Mutating a minibinder against a Propionibacteriaceae PIN domain

The target is a PIN domain-containing protein from Propionibacteriaceae.

Target sequence: MFPDTTVLINFALVDEMPLLGQLVANNGSWCGTVASECDDQASKQGLPHMRDAHDIFGEPLRLETPAEFVNFRLNQDFFRQASTNPDATHAGESETLAILTSRSIKSVVVSDDEGVPLRLANLDVSPTIQATTSWHFFRVAYWKGHITETRLWEIRRILLGKKRGCPDEVRDRARFAEWIKPPS

Starting binder: MDDDFEEILKLAFKDNIKKFKRLLKEYKKLDKSDDKEAKKEKKKVKKKLKALFKFIQRMAEFLKN

All structures and effects on binding are computed by a structure prediction model, not measured.

What happens when the starting binder takes phenylalanine 5 to isoleucine in helix 1 and arginine 58 to aspartate in helix 2?

Result: The pair is predicted to be beneficial and becomes the template for further mutations. Ile5 keeps target Met1 and trades Val108 for Asn27. Arg58 had backbone hydrogen bonds to target Leu120 and Val125 and a salt bridge to Asp124, whereas Asp58 touches Ser126 and puts a like charge near Asp124. These contacts do not explain the gain, and neither mutation can be credited alone.

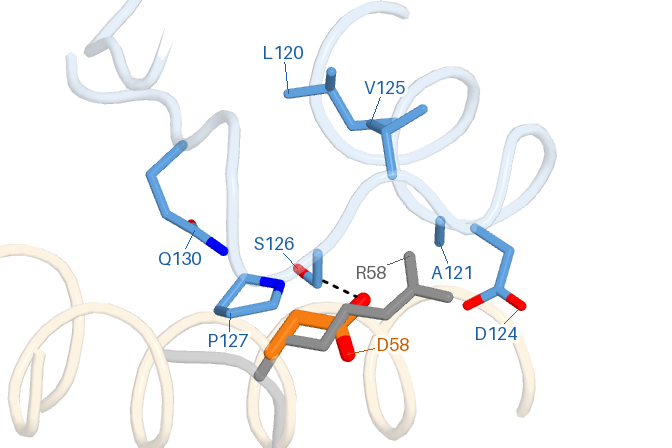
Arginine 58 to aspartate near target Asp124 and Ser126, with the old side chain gray, the new one orange and target residues blue. The close-ups each come from a single predicted structure, whose polar contacts are dashed; the text follows the consensus of the predictions, so the two can differ.

How does the template respond to isoleucine 8 to phenylalanine and lysine 48 to tryptophan?

Result: This candidate scores far below it and is dropped. Phe8 keeps the isoleucine's contacts with target Thr132, Phe137 and Val140, adding Met1, Leu23 and a backbone hydrogen bond to Thr132. Trp48 reaches target Leu118, where lysine had no steady partner. However, binder Glu7 and Ala12 lose target Lys144 and His136, so the added bulk may displace helix 1.

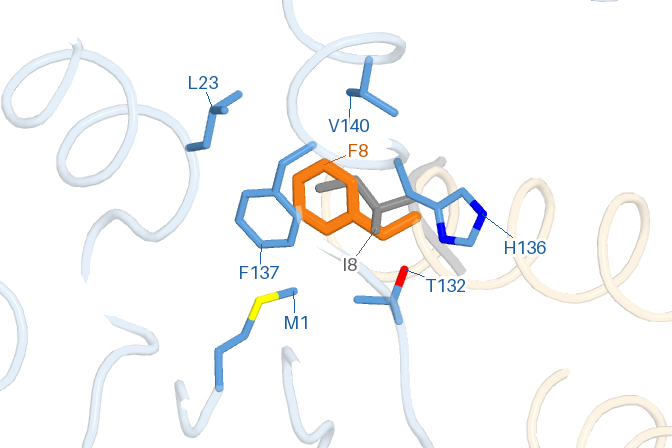
Isoleucine 8 to phenylalanine among target Met1, Leu23, Thr132, Phe137 and Val140.

What does lysine 19 to phenylalanine, in helix 1, do alone?

Result: It is predicted to be strongly deleterious and is not kept. Lys19 formed a salt bridge with target Glu114, while the ring finds no lasting partner. In this template, a charge pair seems to be surrendered for little in return.

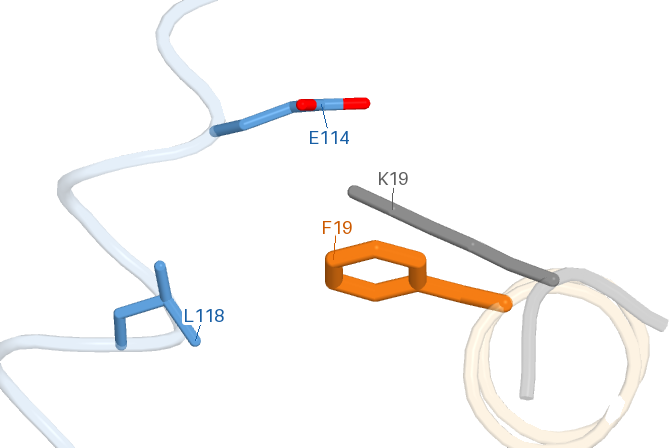
Lysine 19 to phenylalanine beside target Glu114 and Leu118.

How do phenylalanine 55 to tyrosine and phenylalanine 62 to leucine, both in helix 2, fare?

Result: They score below the template, which stands. Tyr55 retains target Pro117 and Leu120 and hydrogen-bonds to Gln130 and the Ala131 backbone. Phe62 spanned target Lys106, Val108, Pro127, Thr128 and Gln130, but leucine reaches only Gln130. That lost coverage may outweigh the new bonds.

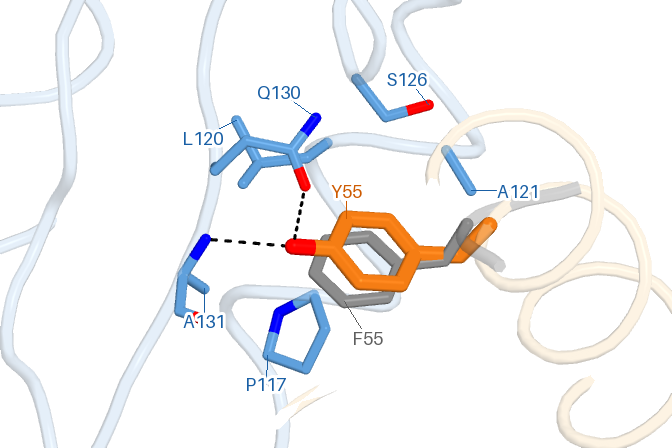
Phenylalanine 55 to tyrosine near target Pro117, Leu120, Gln130 and Ala131.

What follows from lysine 19 to glutamate and lysine 54 to glutamate?

Result: The candidate falls far below the template and is discarded. The lysines paired with target Glu114 and Asp124 respectively, and Lys54 in helix 2 also touched Ala121. Neither glutamate holds a contact, probably because each now faces its own charge.

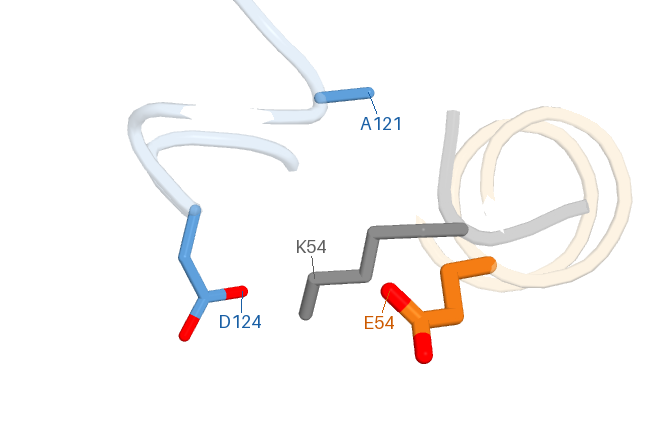
Lysine 54 to glutamate beside target Ala121 and Asp124.

What is the effect of leucine 11 to histidine, in helix 1, with phenylalanine 62 to leucine?

Result: A strongly deleterious effect is predicted, so neither is kept. His11 preserves the leucine's contacts with target His136, Arg139 and Trp143 and hydrogen-bonds to Arg139, but binder Asp15 loses its salt bridge to that arginine. Leu62 again keeps only target Gln130. Either loss could contribute.

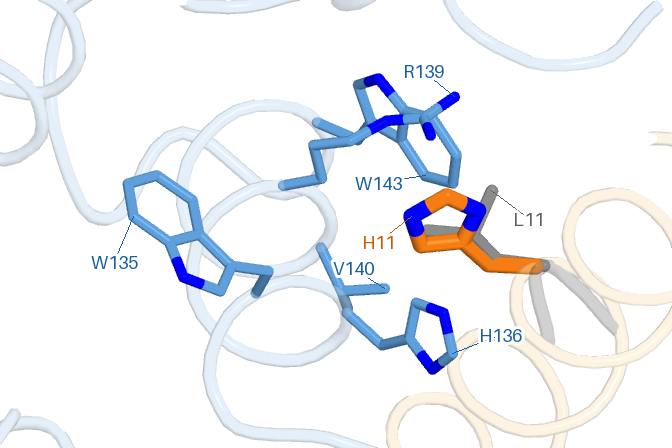
Leucine 11 to histidine against target His136, Arg139 and Trp143.

What about leucine 9 to phenylalanine with leucine 11 to alanine?

Result: This pair scores far below the template and is rejected. Leu9 rested on target Val108, and Leu11 on His136, Arg139 and Trp143. The model cannot place the mutant reliably, so its contacts are unknown. Crowding at position 9 is one possible cause.

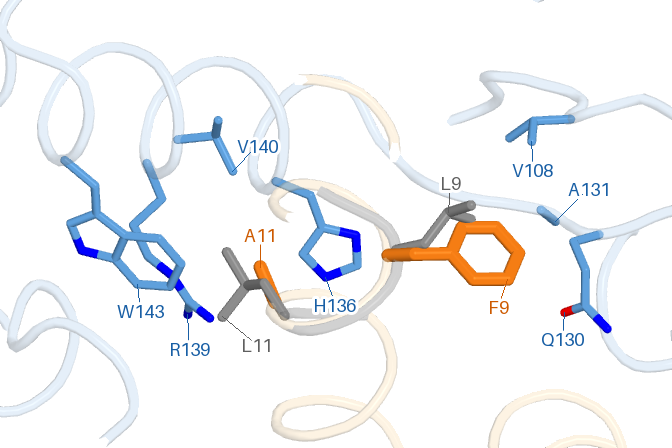
Leucine 9 to phenylalanine and leucine 11 to alanine, with target Val108, His136, Arg139 and Trp143.

How does alanine 51 to isoleucine, in helix 2, compare?

Result: It is predicted to be deleterious, and alanine stays. Both side chains touch target Leu118, but binder Lys54 now loses target Ala121. The branched side chain may prop the helix away where the fit is already close.

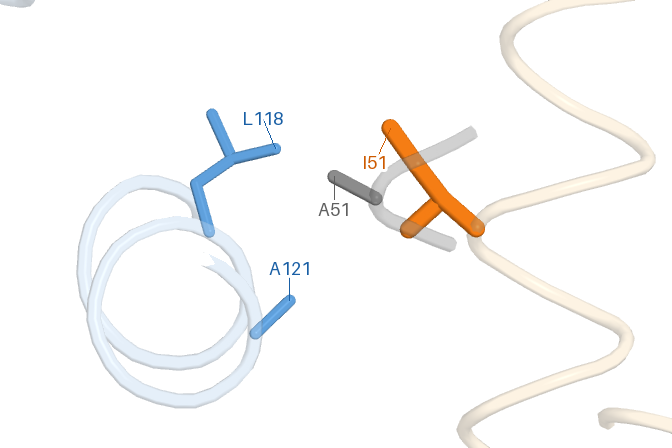
Alanine 51 to isoleucine near target Leu118 and Ala121.

What comes of aspartate 58 to proline and methionine 59 to isoleucine?

Result: The candidate lands far below the template and is set aside. Pro58 keeps target Ser126 and adds Pro127, and Ile59 touches Gln130 as methionine did. Binder Lys54, though, loses target Ala121 and its Asp124 salt bridge. Proline cannot donate a backbone hydrogen bond and plausibly distorts helix 2.

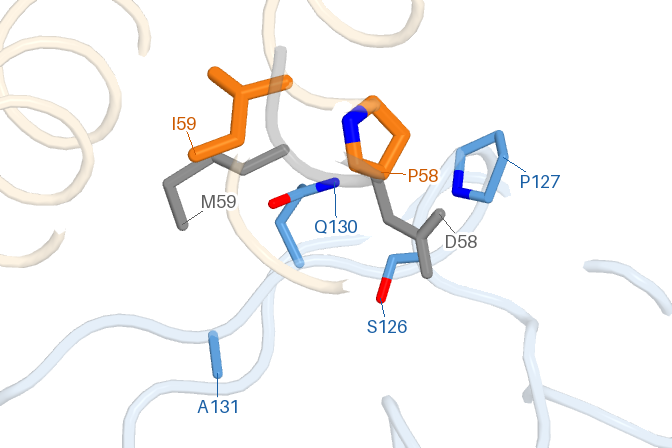
Aspartate 58 to proline and methionine 59 to isoleucine, by target Ser126, Pro127 and Gln130.

And aspartate 58 to threonine with phenylalanine 62 to aspartate?

Result: These are predicted to be deleterious, leaving the template unchanged. Thr58 removes the like charge near target Asp124 and shifts from Ser126 to Thr128. Asp62 hydrogen-bonds to target Thr128 and Gln130 but abandons Lys106, Val108 and Pro127. Every candidate lacking Phe62 has scored lower, suggesting that the broad ring matters, though it is never changed alone.

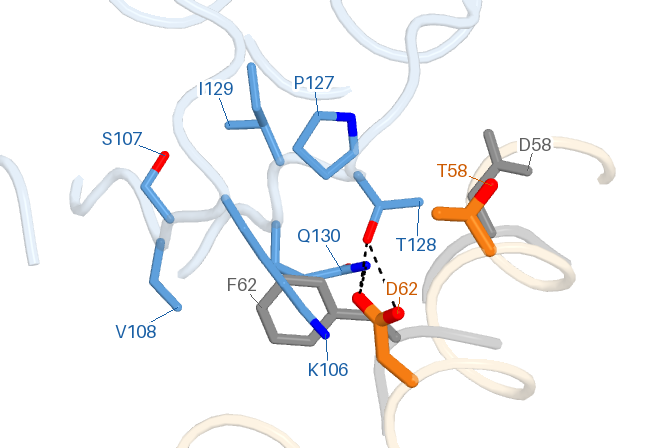
Phenylalanine 62 to aspartate and aspartate 58 to threonine, near target Lys106, Val108, Thr128 and Gln130.

Where do aspartate 3 to tyrosine and lysine 19 to isoleucine leave the design?

Result: It scores below the template, and both are dropped. Asp3, early in helix 1, only grazed target Lys144, whereas tyrosine lies against Leu23, Lys144 and His146. Meanwhile binder Glu7 loses that lysine, and Ile19 forfeits the salt bridge to target Glu114 without finding another partner, a likely cost.

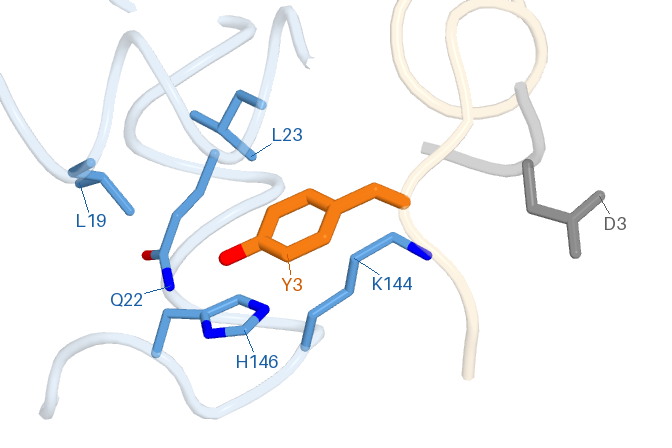
Aspartate 3 to tyrosine near target Leu23, Lys144 and His146, with the old binder laid onto the new pose.

What happens with aspartate 15 to tyrosine and glutamate 61 to aspartate?

Result: The prediction is strongly deleterious, and the template stays. Asp15 in helix 1 hydrogen-bonded to target His136 and paired with Arg139, while Glu61 in helix 2 only brushed Pro127. No trustworthy arrangement emerges for the mutant. Losing the better-connected Asp15 is the likelier cause.

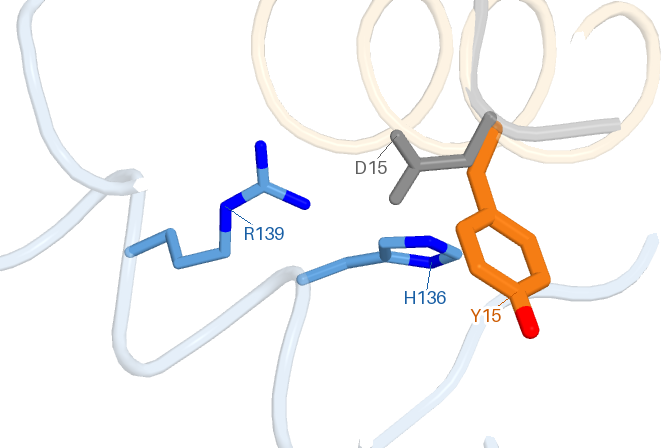
Aspartate 15 to tyrosine by target His136 and Arg139, with the variant laid onto the earlier design's pose.

What does aspartate 4 to threonine, in helix 1, achieve?

Result: It scores above the template and replaces it. Both residues touch target Leu23, but binder Glu7 turns its contact with target Lys144 into a salt bridge. An uncharged side chain may suit the nonpolar leucine better and let Glu7 reposition.

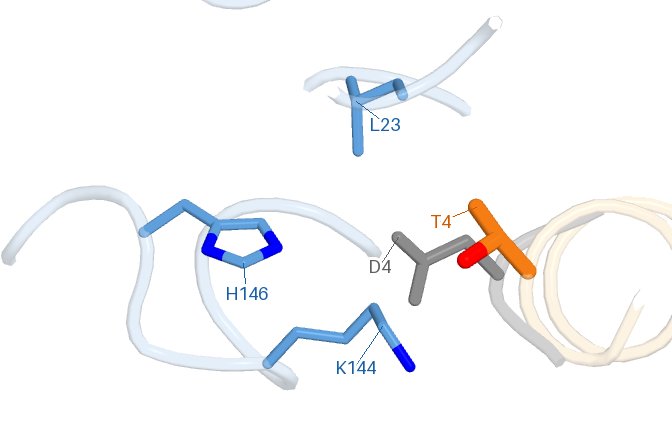
Aspartate 4 to threonine near target Leu23, Lys144 and His146.

On this template, how do lysine 19 to phenylalanine and lysine 48 to tryptophan perform together?

Result: The combination is predicted to be beneficial and becomes the new template. Here the lysines made only glancing contact with target Glu114 and Leu118. Phe19 now lies against both, and Trp48 in helix 2 covers Ala82 and Leu118. Binder Lys18 gains a salt bridge to target Glu169, although binder Thr4, Ile5 and Ala12 each lose a contact.

Both mutations appeared earlier in candidates that scored far lower. The rings may work jointly around target Leu118, and Lys19 had less to lose this time, but Thr4 is also new, so the cause is not isolated.

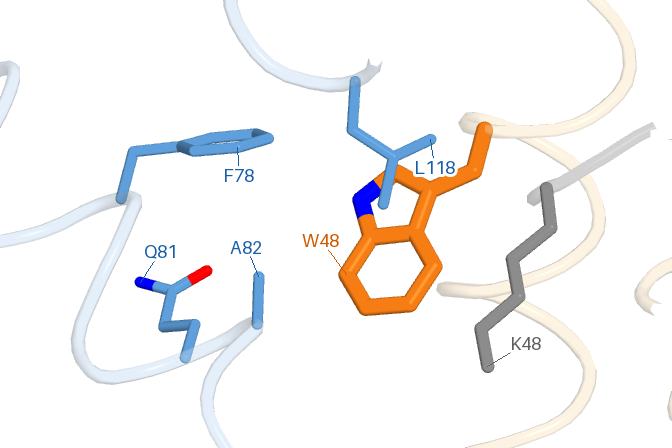
Lysine 48 to tryptophan among target Phe78, Gln81, Ala82 and Leu118.

What results from isoleucine 8 to phenylalanine with lysine 44 to arginine?

Result: The candidate scores below the template and is not kept. Phe8 adds target Met1 to the isoleucine's contacts, but binder Glu7, Leu9 and Leu11 lose target Val140, Val108 and Arg139 respectively. Arg44 in helix 2 gives up the lysine's hydrogen bond to the target Gln81 backbone. As before, a ring at position 8 seems to unsettle its neighbors.

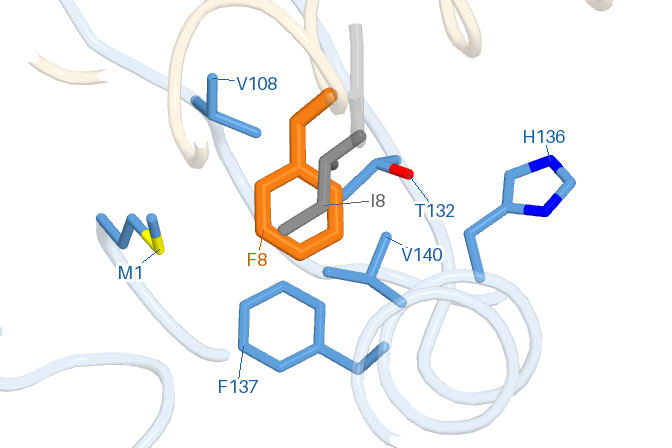
Isoleucine 8 to phenylalanine near target Met1, Thr132, Phe137 and Val140.

How about lysine 29 to arginine in helix 1 and glutamate 37 to lysine in helix 2?

Result: They are predicted to be neutral and are not adopted. Neither position holds a target contact before or after, which probably explains why even a charge reversal matters little.

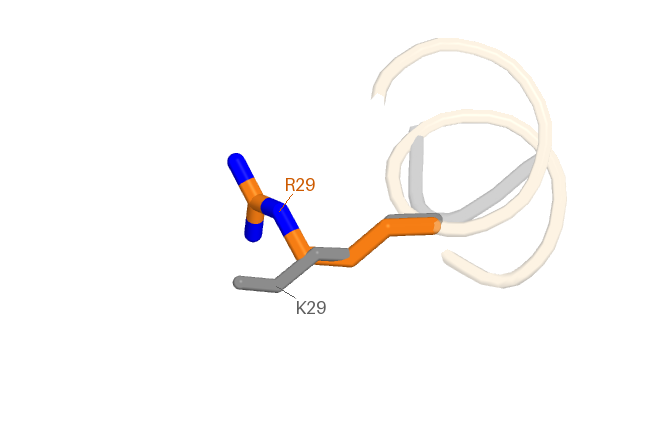
Lysine 29 to arginine, with no target residue close enough to draw.

What is the effect of leucine 11 to glycine with lysine 44 to arginine?

Result: The candidate scores about level with the template, which is retained. Gly11 loses target Trp143 and only skims His136 and Arg139, while Arg44 again loses the bond to Gln81. Binder Asp15 lets go of target His136, but the backbones of binder Glu7 and Ile8 gain hydrogen bonds with it. A closer approach may offset the losses, which cautions against blaming position 11 alone for earlier declines.

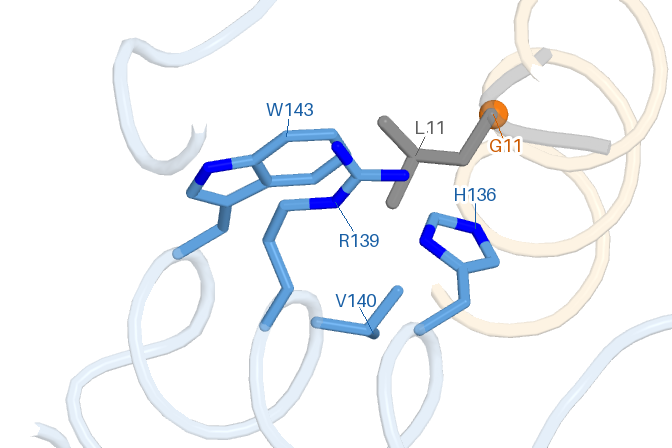
Leucine 11 to glycine beside target His136, Arg139, Val140 and Trp143.

The best design overall carries Thr4, Ile5, Phe19, Trp48 and Asp58. It scores far above the start, with a confidently predicted interface.

Final binder: MDDTIEEILKLAFKDNIKFFKRLLKEYKKLDKSDDKEAKKEKKKVKKWLKALFKFIQDMAEFLKN

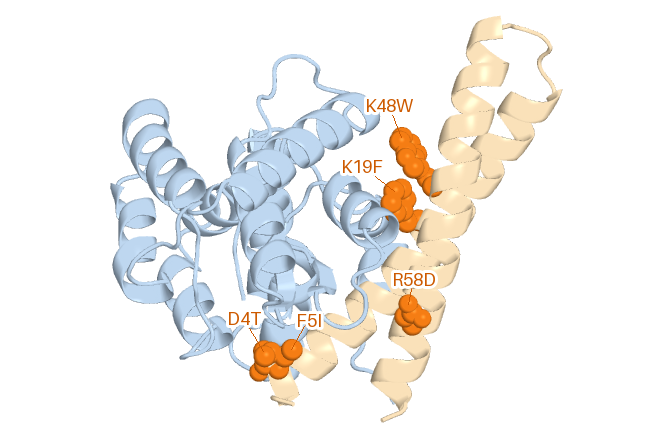
The whole final complex, with the target pale blue, the binder pale orange and side chains that differ from the start as orange spheres.

On helix 1, the predictions favor an uncharged Thr4 and moderate aliphatic side chains: Ile8 against target Thr132, Phe137 and Val140, and Leu9 against Val108 and Gln130. Binder Leu11 covers target His136, Arg139 and Trp143, though it appears replaceable. Aromatic residues are favored at binder positions 19 and 48 together, around target Leu118. Helix 2 also does best with a small Ala51, Phe55 against target Leu120 and Ala121, and Phe62 against target Lys106 and Pro127.

Polar partners complete the modelled interface. Binder Asp3 and Asp15 meet target Lys144 and His136, while binder Lys18, Arg22 and Lys54 pair with target Glu169, Glu114 and Asp124. The predictions argue against extra bulk at binder positions 8, 9, 15 and 51, glutamates at 19 and 54, proline within helix 2, and smaller residues at 62, although most of these warnings come from paired mutations.